# A nanobody against a Mycobacteriales DUF4279 domain-containing protein

The starting design is a 117-residue nanobody (VHH) that sits against a helix and nearby loops of a DUF4279 domain-containing protein from Mycobacteriales.

The target sequence, possibly one domain of the protein: MTAKADLEGWATTIRAMVVVTGSFDPAVFTRAASLVPTRTWRAGDPRSPRLPFGCDGWKIDLGERRAAHLEAEADRLFAALSPSGDAFRAAVGSMGLSAQAAFAVFVDGRQRPSVGLRSDQIARLAELGMGLDVDVV

The starting nanobody: QVQLQESGGGLVQAGGSLRLSCKASGIILSGLVNTWYRQAPGKERELVALITPGGNAQTVDSVKGRFTISRDNVQNTVYLEMNNLKPEDTAVYYCNAFDVASLKEYWGQGTQVTVSS

Backbone model:
């Protein structure tokens, strides 16, 4: 068995992302939300070979790490939004955008993931105006 | 009338340091989102650093640990301290101030930073 989790004995990994989509200028959203994104795109971006971009987008990609518990990755995502204070929620609302807490869970068959969230985490998503997107691969 | 005046650019050797200043008149920066952008020849303008009205500073990954944004509310001035400069940092650097309430933004005219190898 070759595992990505040599240091911890874990093979399952989770990638956490904040994704904002809609019809908007992502540079304006960056300033309004007061958060530096890792990537932005515009509707019709020709450099998306697998998925056509039908809308504009803004993303913080927190990267993949060895993890089997969505609960901890959700806390990592919330921490990434904390520098914004209330500005993220306000910008999503005032600009009429869709915001998602997105997780890609890359399962190694020997380590089952936990994809549960605590009730306070669910409340926090609602406070941020965010939906939840979990993709188990 | 609102004006943003950048200064502090120039020619510097790789590994050197510069401190850019953006002094505002006609508007108070402490209630605004302040950002630095840069644009190299033939490239799109890119975000470098952002500081919130609450004083939270953030930089893009490519300059993390080398550049620091700060604001002096008494002097009504935003700074970009640039250390360990590399040739790829060569660009015109622009100051931006953004009012979240009105969605109005203000830009400086830019200051050239040239890093020689």
């Amino acid at each position: 068995m070759t595992a990505k989790a040599d240091l911890e004995g874990w093979a399952t990994t989770i990638r956490a992302m904040v994704v904002v989509t809609g019809s908007f200028d992502p540079a304006v959203f960056t300033r309004a939300a007061s958060l530096v994104p890792t990537r932005t795109w515009r509707a019709g971006d020709p450099r998306s070979p697998r998925l056509p971009f039908g809308c504009d987008g803004w993303k913080i990609d927190l990267g993949e790490r060895r993890a089997a518990h969505l609960e901890a990755e959700a806390d990592r995502l919330f921490a990434a939004l904390s520098p914004s204070g209330d500005a993220f929620r306000a910008a999503v609302g005032s600009m009429g955008l869709s915001a998602q807490a997105a997780f890609a869970v890359f399962v190694d068959g020997r380590q089952r993931p936990s994809v549960g969230l605590r009730s306070d985490q669910i409340a926090r998503l609602a406070e941020l105006g965010m939906g939840l997107d979990v993709d188990v691969v | 009338q609102v004006q943003l005046q950048e200064s502090g650019g120039g020619l510097v050797q790789a590994g050197g340091s510069l401190r850019l200043s953006c002094k505002a008149s006609g508007i108070i920066l402490s209630g605004l989102v302040n950002t630095w952008y840069r644009q190299a020849p033939g490239k799109e303008r890119e975000l470098v650093a952002l500081i919130t009205p609450g004083g939270n500073a953030q930089t893009v990954d490519s300059v993390k640990g080398r550049f620091t944004i700060s604001r002096d509310n008494v002097q009504n001035t935003v700074y970009l301290e640039m250390n360990n400069l590399k040739p790829e940092d060569t660009a015109v650097y622009y100051c931006n101030a953004f009012d979240v309430a009105s969605l109005k933004e203000y830009w400086g005219q830019g200051t050239q930073v040239t890093v020689s190898s």

Numbering runs sequentially along each chain and follows no antibody scheme. All structures are computed, and every verdict on binding comes from a prediction, not a measurement.

On the helix, target Arg31 forms a salt bridge with Glu105 of the binder's CDR3 and a hydrogen bond with framework Tyr37. Binder Val33 and Phe98 also lie against it, and Phe98 reaches target Ala32. In CDR2, Leu50 contacts target Thr30 and Ser34, Thr52 meets target Ser34, Asn56 meets target Pro83, and Gln58 runs along the target loop from Ser34 to Val36. Framework Leu47 and Val60 rest on target Val36.

## Trial 1: Asn56 to Phe

Changing Asn56 to Phe in CDR2 raises predicted affinity. The asparagine touches target Pro83 and hydrogen bonds to its backbone, while the phenylalanine keeps the contact without the bond. Aromatic rings often sit well against proline, which may more than repay that loss. This variant becomes the running best.

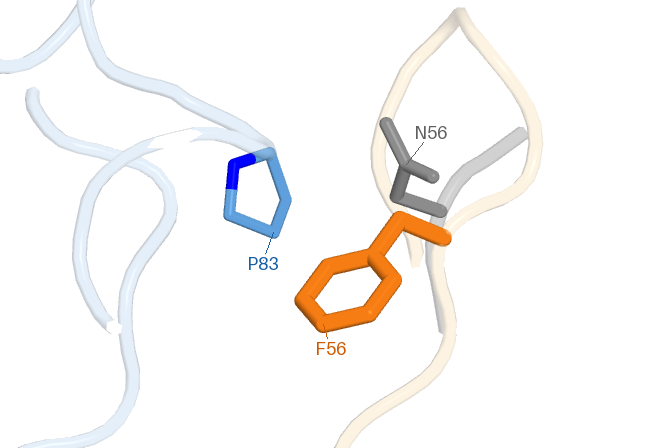
Binder Asn56 to Phe beside target Pro83, with the old side chain in gray, the new one in orange and the target in blue. These views use one predicted model apiece and draw its polar contacts as dashes; the text goes by what most predictions agree on, which may be fewer bonds.

## Trial 2: Leu50 to Phe and Phe56 to Lys

With Leu50 changed to Phe and Phe56 to Lys, both in CDR2, the design is expected to be a far weaker binder. In the running best, Leu50 lies against target Thr30 and Ser34, and Phe56 against target Pro83. The variant cannot be placed reliably on the target. Crowding at position 50 or loss of the ring at 56 could be responsible, and neither change is kept.

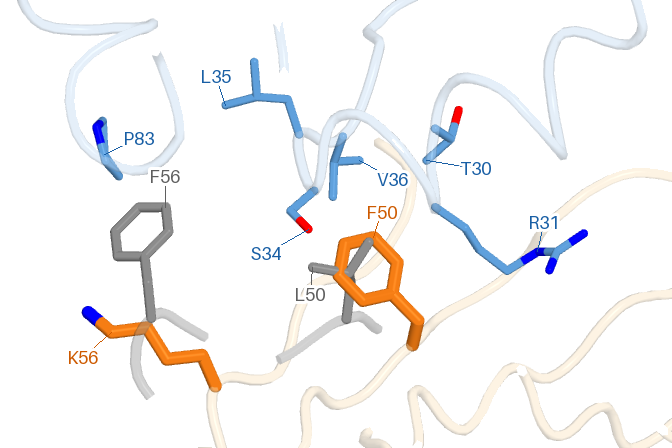
Leu50 to Phe and Phe56 to Lys, with target Thr30, Ser34 and Pro83.

## Trial 3: Thr52 to Ser and Glu105 to Asp

Pairing Thr52 to Ser in CDR2 with Glu105 to Asp in CDR3 is predicted to be advantageous. Thr52 only grazes target Ser34 and Ser84 in the running best, and serine grazes just the former. Asp105 keeps the salt bridge to target Arg31, and binder Val33 regains contact with that arginine. The shorter acid may draw the binder closer, though neither change can be credited alone. Both are carried forward.

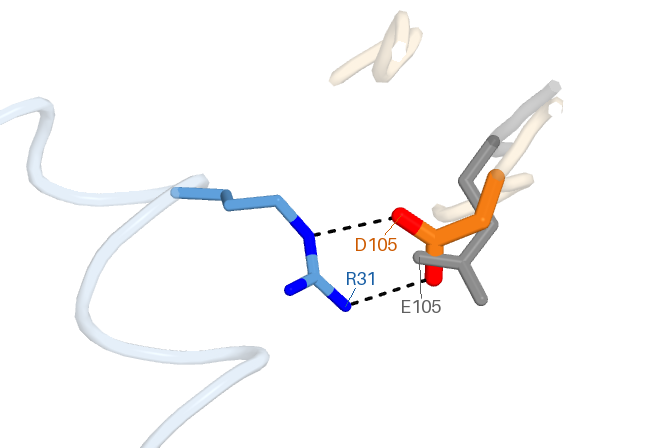
Glu105 to Asp beside target Arg31.

## Trial 4: Leu50 to Arg

Predicted affinity falls sharply when Leu50 changes to Arg. Leucine offers a compact nonpolar surface to target Thr30 and Ser34, whereas the arginine variant finds no dependable binding position. Together with trial 2, this suggests that the site has little room for a larger side chain, and burying a charge may add to the cost. Leu50 stays.

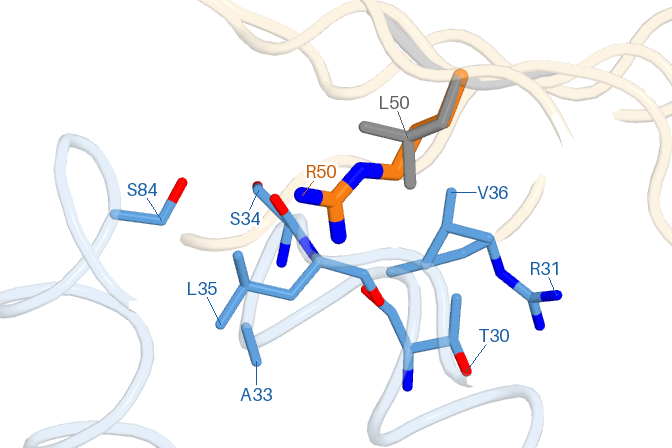
Leu50 to Arg, overlaid on the earlier design's pose, near target Thr30, Ser34 and Val36.

## Trial 5: Phe56 to Tyr

Phe56 to Tyr is predicted to be tolerated, with essentially no gain or loss. Either ring rests on target Pro83, so the aromatic surface appears to be what matters and the hydroxyl seems to add little. The running best keeps Phe56.

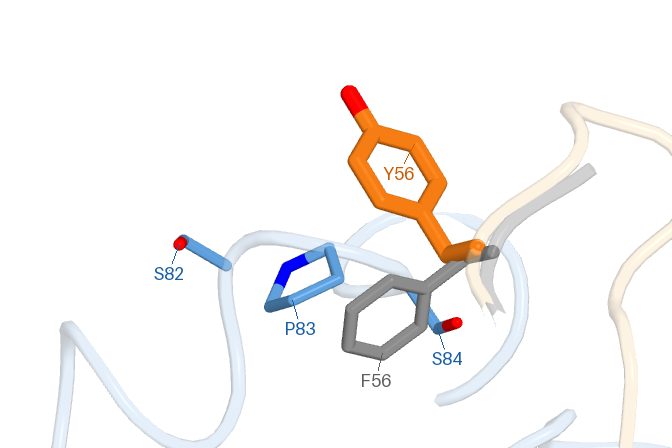
Phe56 to Tyr beside target Ser82, Pro83 and Ser84.

## Trial 6: Gln58 to Arg

Changing Gln58 to Arg in CDR2 lowers predicted affinity. Glutamine hydrogen bonds to the backbone of target Ser34 and Val36. Arginine keeps the first bond, loses the second and adds bonds to target Ser84 and the backbone of target Ser82. Both residues lie against target Leu35 and Val36, and the variant also brings binder Val60 onto target Val36.

An amide can both donate and accept hydrogen bonds, while the arginine side chain only donates. That match to the loop's backbone may be worth more than the extra contacts. Gln58 is retained.

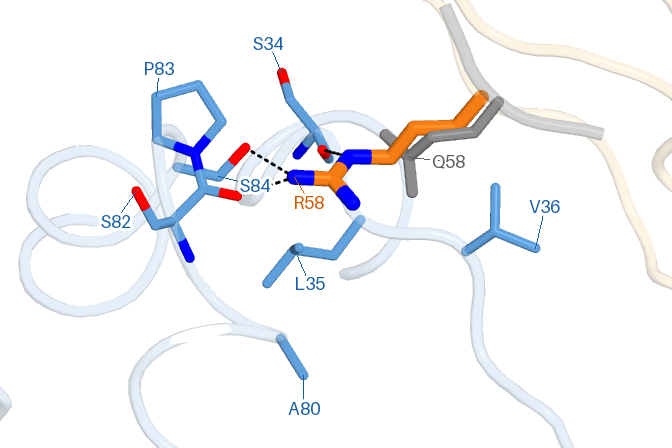
Gln58 to Arg among target Ser34, Leu35, Val36, Ser82 and Ser84.

## Trial 7: Val100 to Asp

Val100 to Asp in CDR3 is predicted to be severely damaging. Valine only brushes target Arg31 and Ala32. Aspartate brushes the alanine alone and makes no salt bridge to the arginine, while binder Thr35 comes into fuller contact with target Arg31. These small shifts do not explain so large a loss. Val100 stays.

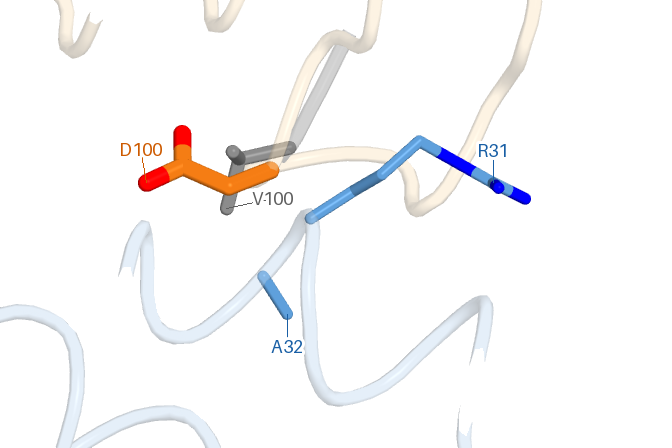
Val100 to Asp near target Arg31 and Ala32.

## Trial 8: Thr35 to Leu and Phe98 to Tyr

A weaker binder is expected when Thr35 changes to Leu in CDR1 and Phe98 to Tyr in CDR3. Leucine presses on target Arg31, which threonine only skims. Tyrosine keeps the ring's contacts with target Arg31 and Ala32 but loses target Val28. Elsewhere, binder Val33 leaves target Arg31, and binder Leu50 trades target Thr30 for Val36. The added bulk may shift the binder on the helix, though the share of each change is unknown. Both are dropped.

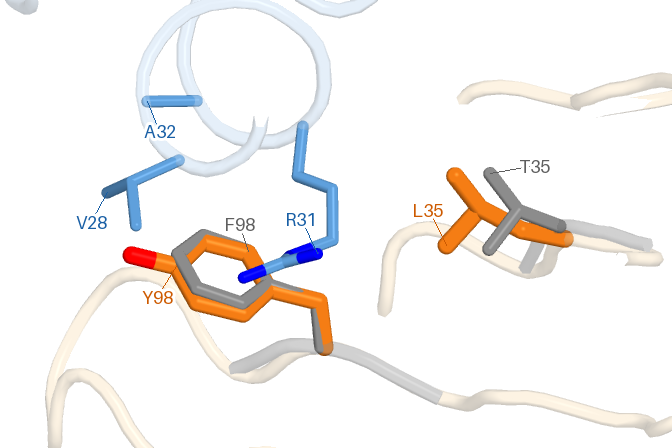
Thr35 to Leu and Phe98 to Tyr, with target Val28, Arg31 and Ala32.

## Trial 9: Phe98 to Leu and Asp99 to His

Combining Phe98 to Leu with Asp99 to His in CDR3 makes predicted affinity fall steeply. In the running best, Phe98 spans target Val28, Arg31 and Ala32, while Asp99 has no consistent contact with the target. The variant's placement is too uncertain to describe. Lost ring surface, an altered CDR3 shape or both could be the cause, and the running best stands.

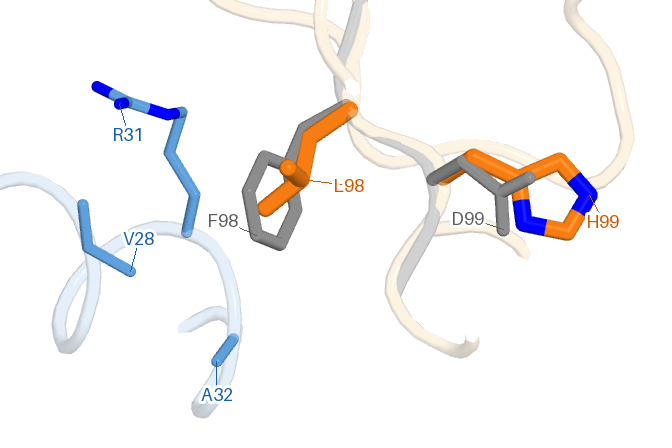
Phe98 to Leu and Asp99 to His, overlaid on the earlier design's pose, with target Val28, Arg31 and Ala32.

## Trial 10: Thr35 to Asn

Thr35 to Asn in CDR1 is expected to give a much weaker binder. Threonine touches target Arg31 only lightly, yet no convincing complex emerges with asparagine. That contact hardly accounts for the result, so the branched threonine may instead support the binder's local structure. It is kept.

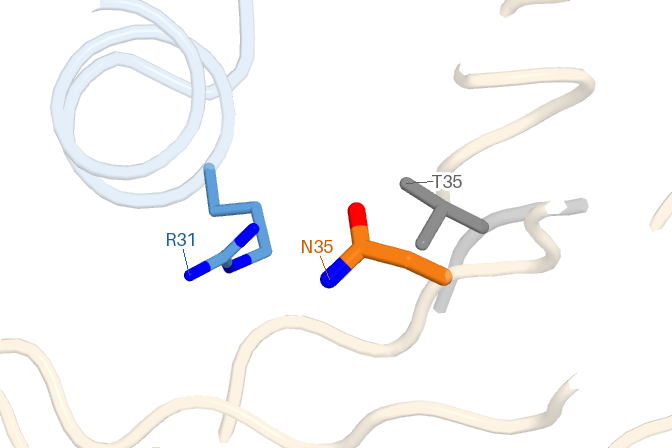
Thr35 to Asn beside target Arg31.

## Trial 11: Pro53 to Ile

Predicted affinity rises when Pro53 changes to Ile in CDR2. Proline makes a glancing contact with target Ser34, and isoleucine has no lasting target contact, so the contacts do not explain the gain. Removing proline's backbone constraint may let CDR2 settle more favorably. Ile53 joins the running best.

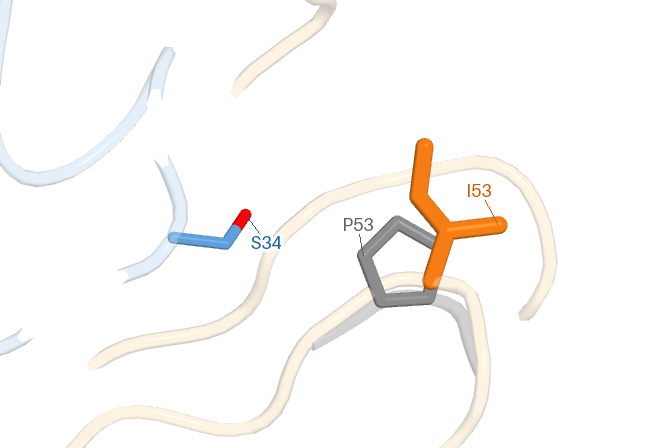
Pro53 to Ile near target Ser34.

## Trial 12: Asp105 to Met

Asp105 to Met is predicted to be damaging. The salt bridge with target Arg31 gives way to a faint contact, and binder Phe98 loses target Val28. Neutral methionine cannot balance the arginine's charge, which probably loosens CDR3 on the helix. Asp105 stays.

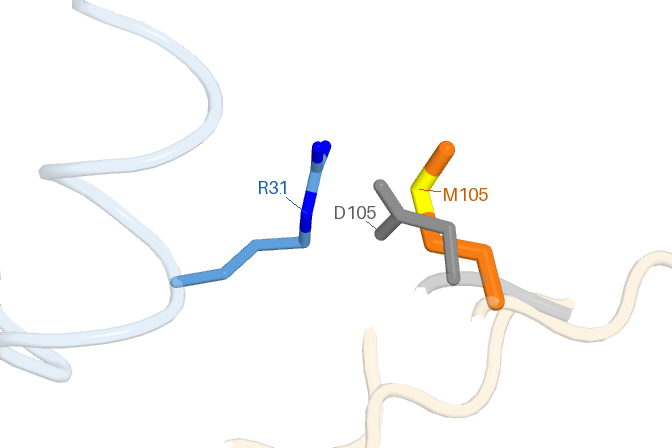
Asp105 to Met beside target Arg31.

## Trial 13: Asp105 to Arg

With Asp105 changed to Arg, predicted affinity falls a long way. The acid that pairs with target Arg31 is gone, and the variant has no reliable modelled position. Repulsion between the two positive side chains is a likely contributor. The change is discarded.

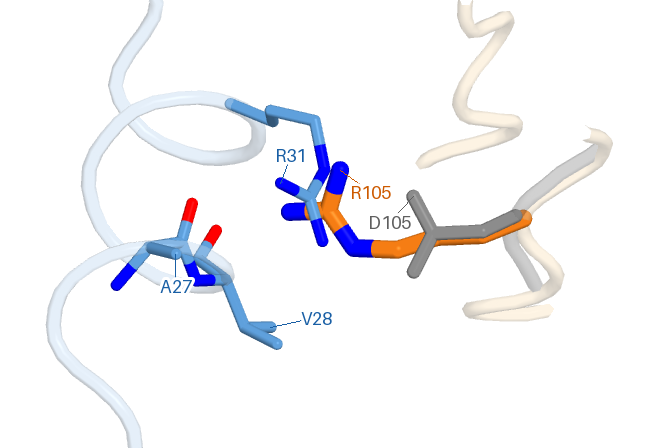
Asp105 to Arg, overlaid on the earlier design's pose, with target Ala27, Val28 and Arg31.

## Trial 14: Thr59 to Arg and Asn96 to Gln

Thr59 to Arg in CDR2 and Asn96 to Gln in CDR3 together lower predicted affinity. Position 59 only skims target Val36 with either side chain, while the longer glutamine turns a light touch on target Arg31 into a fuller contact. The contacts give no clear reason for the loss, nor do they show which change causes it. Neither is carried forward.

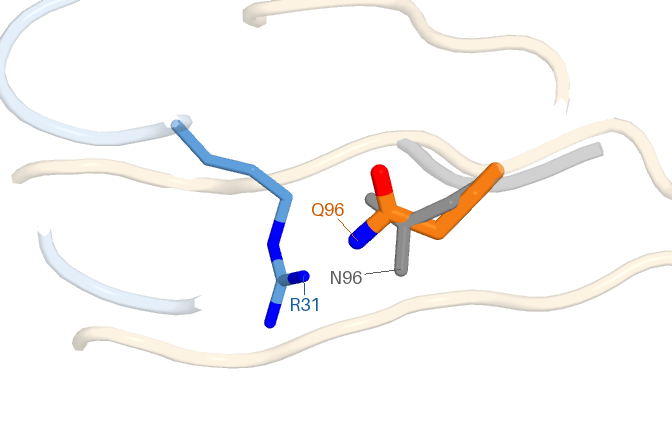
Asn96 to Gln beside target Arg31.

## Trial 15: Thr35 to Asn and Asp105 to Gly

Changing Thr35 to Asn along with Asp105 to Gly is predicted to be highly damaging. In the running best, Thr35 now sits against target Arg31, and Asp105 pairs with its charge. The variant cannot be positioned with confidence. Glycine cannot form a salt bridge, but Asn35 alone brings a large loss in trial 10, so glycine's share is unclear. Both changes are dropped.

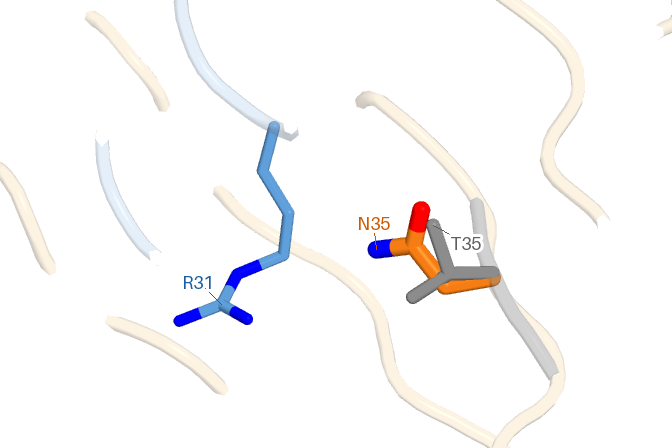
Thr35 to Asn, overlaid on the earlier design's pose, beside target Arg31.

## Trial 16: Phe98 to Leu

On its own, Phe98 to Leu is expected to make a weaker binder. Leucine still contacts target Arg31 and Ala32 but misses target Val28, and a new hydrogen bond from binder Asn96 to target Arg31 apparently fails to compensate. The tyrosine variant in trial 8 also loses that valine, suggesting that exact fit matters more than size. The loss is milder than in trial 9, which hints that His99 contributes there, although the designs also differ at position 53. Phe98 stays.

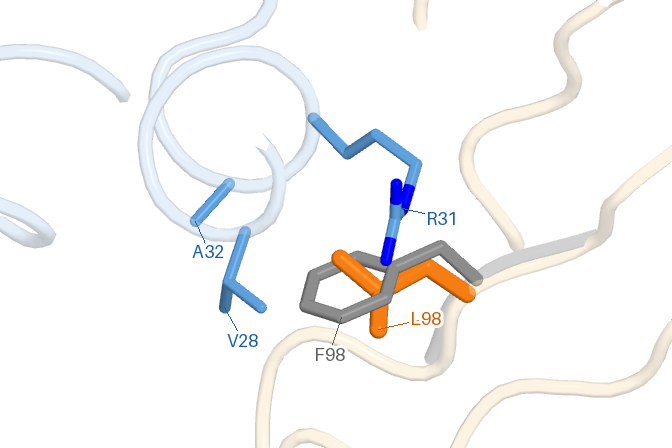
Phe98 to Leu with target Val28, Arg31 and Ala32.

## Trial 17: Asp105 to Phe

Predicted affinity falls heavily when Asp105 changes to Phe. As with methionine, only a slight contact replaces the salt bridge to target Arg31, and binder Phe98 loses target Val28. The greater penalty may reflect a rigid ring that is harder to accommodate than a flexible chain. Asp105 is retained.

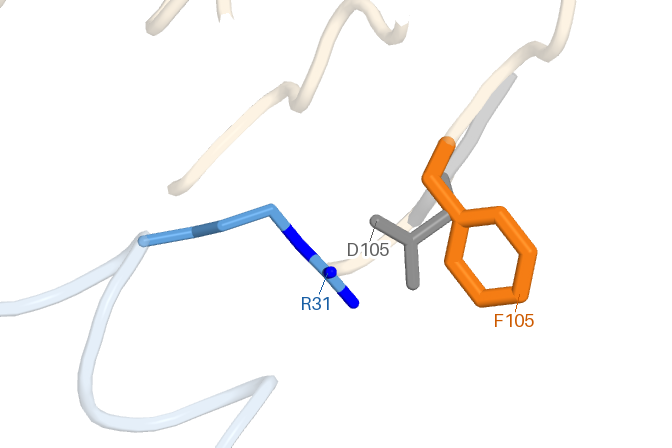
Asp105 to Phe beside target Arg31.

## The best design: Thr52 to Ser, Pro53 to Ile, Asn56 to Phe and Glu105 to Asp

The overall best is the design from trial 11. Its interface is modelled with confidence, and it is expected to be a far stronger binder than the starting nanobody.

Its sequence: QVQLQESGGGLVQAGGSLRLSCKASGIILSGLVNTWYRQAPGKERELVALISIGGFAQTVDSVKGRFTISRDNVQNTVYLEMNNLKPEDTAVYYCNAFDVASLKDYWGQGTQVTVSS

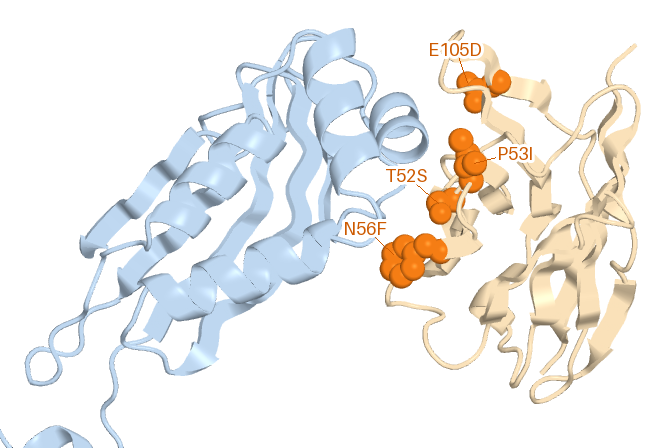
The whole final complex, with the target in pale blue, the binder in pale orange and the side chains that differ from the start as orange spheres.

## What this target wants from a binder

The predictions favor a binder built around target Arg31. It calls for an acid at binder position 105, Asp in the best design, supported by a hydrogen bond from Tyr37 and contacts from Val33 and Thr35. Binder Phe98 covers the same arginine along with target Val28 and Ala32.

Toward the loops, the predictions favor Leu50 against target Thr30 and Ser34, the amide of Gln58 on the backbone of target Ser34 and Val36, and Phe or Tyr at position 56 against target Pro83. Framework Leu47, which like Val33 and Tyr37 is never varied, adds nonpolar contact with target Val36. Ile is preferred to Pro at binder position 53 despite making no steady contact.

The changes to avoid, by these predictions, are a nonpolar or positive residue at binder position 105, Arg at 50 or 58, Leu at 98, Asn at 35 and Asp at 100. Extra contacts do not reliably raise predicted affinity, and a residue that scarcely meets the target is not necessarily free to change.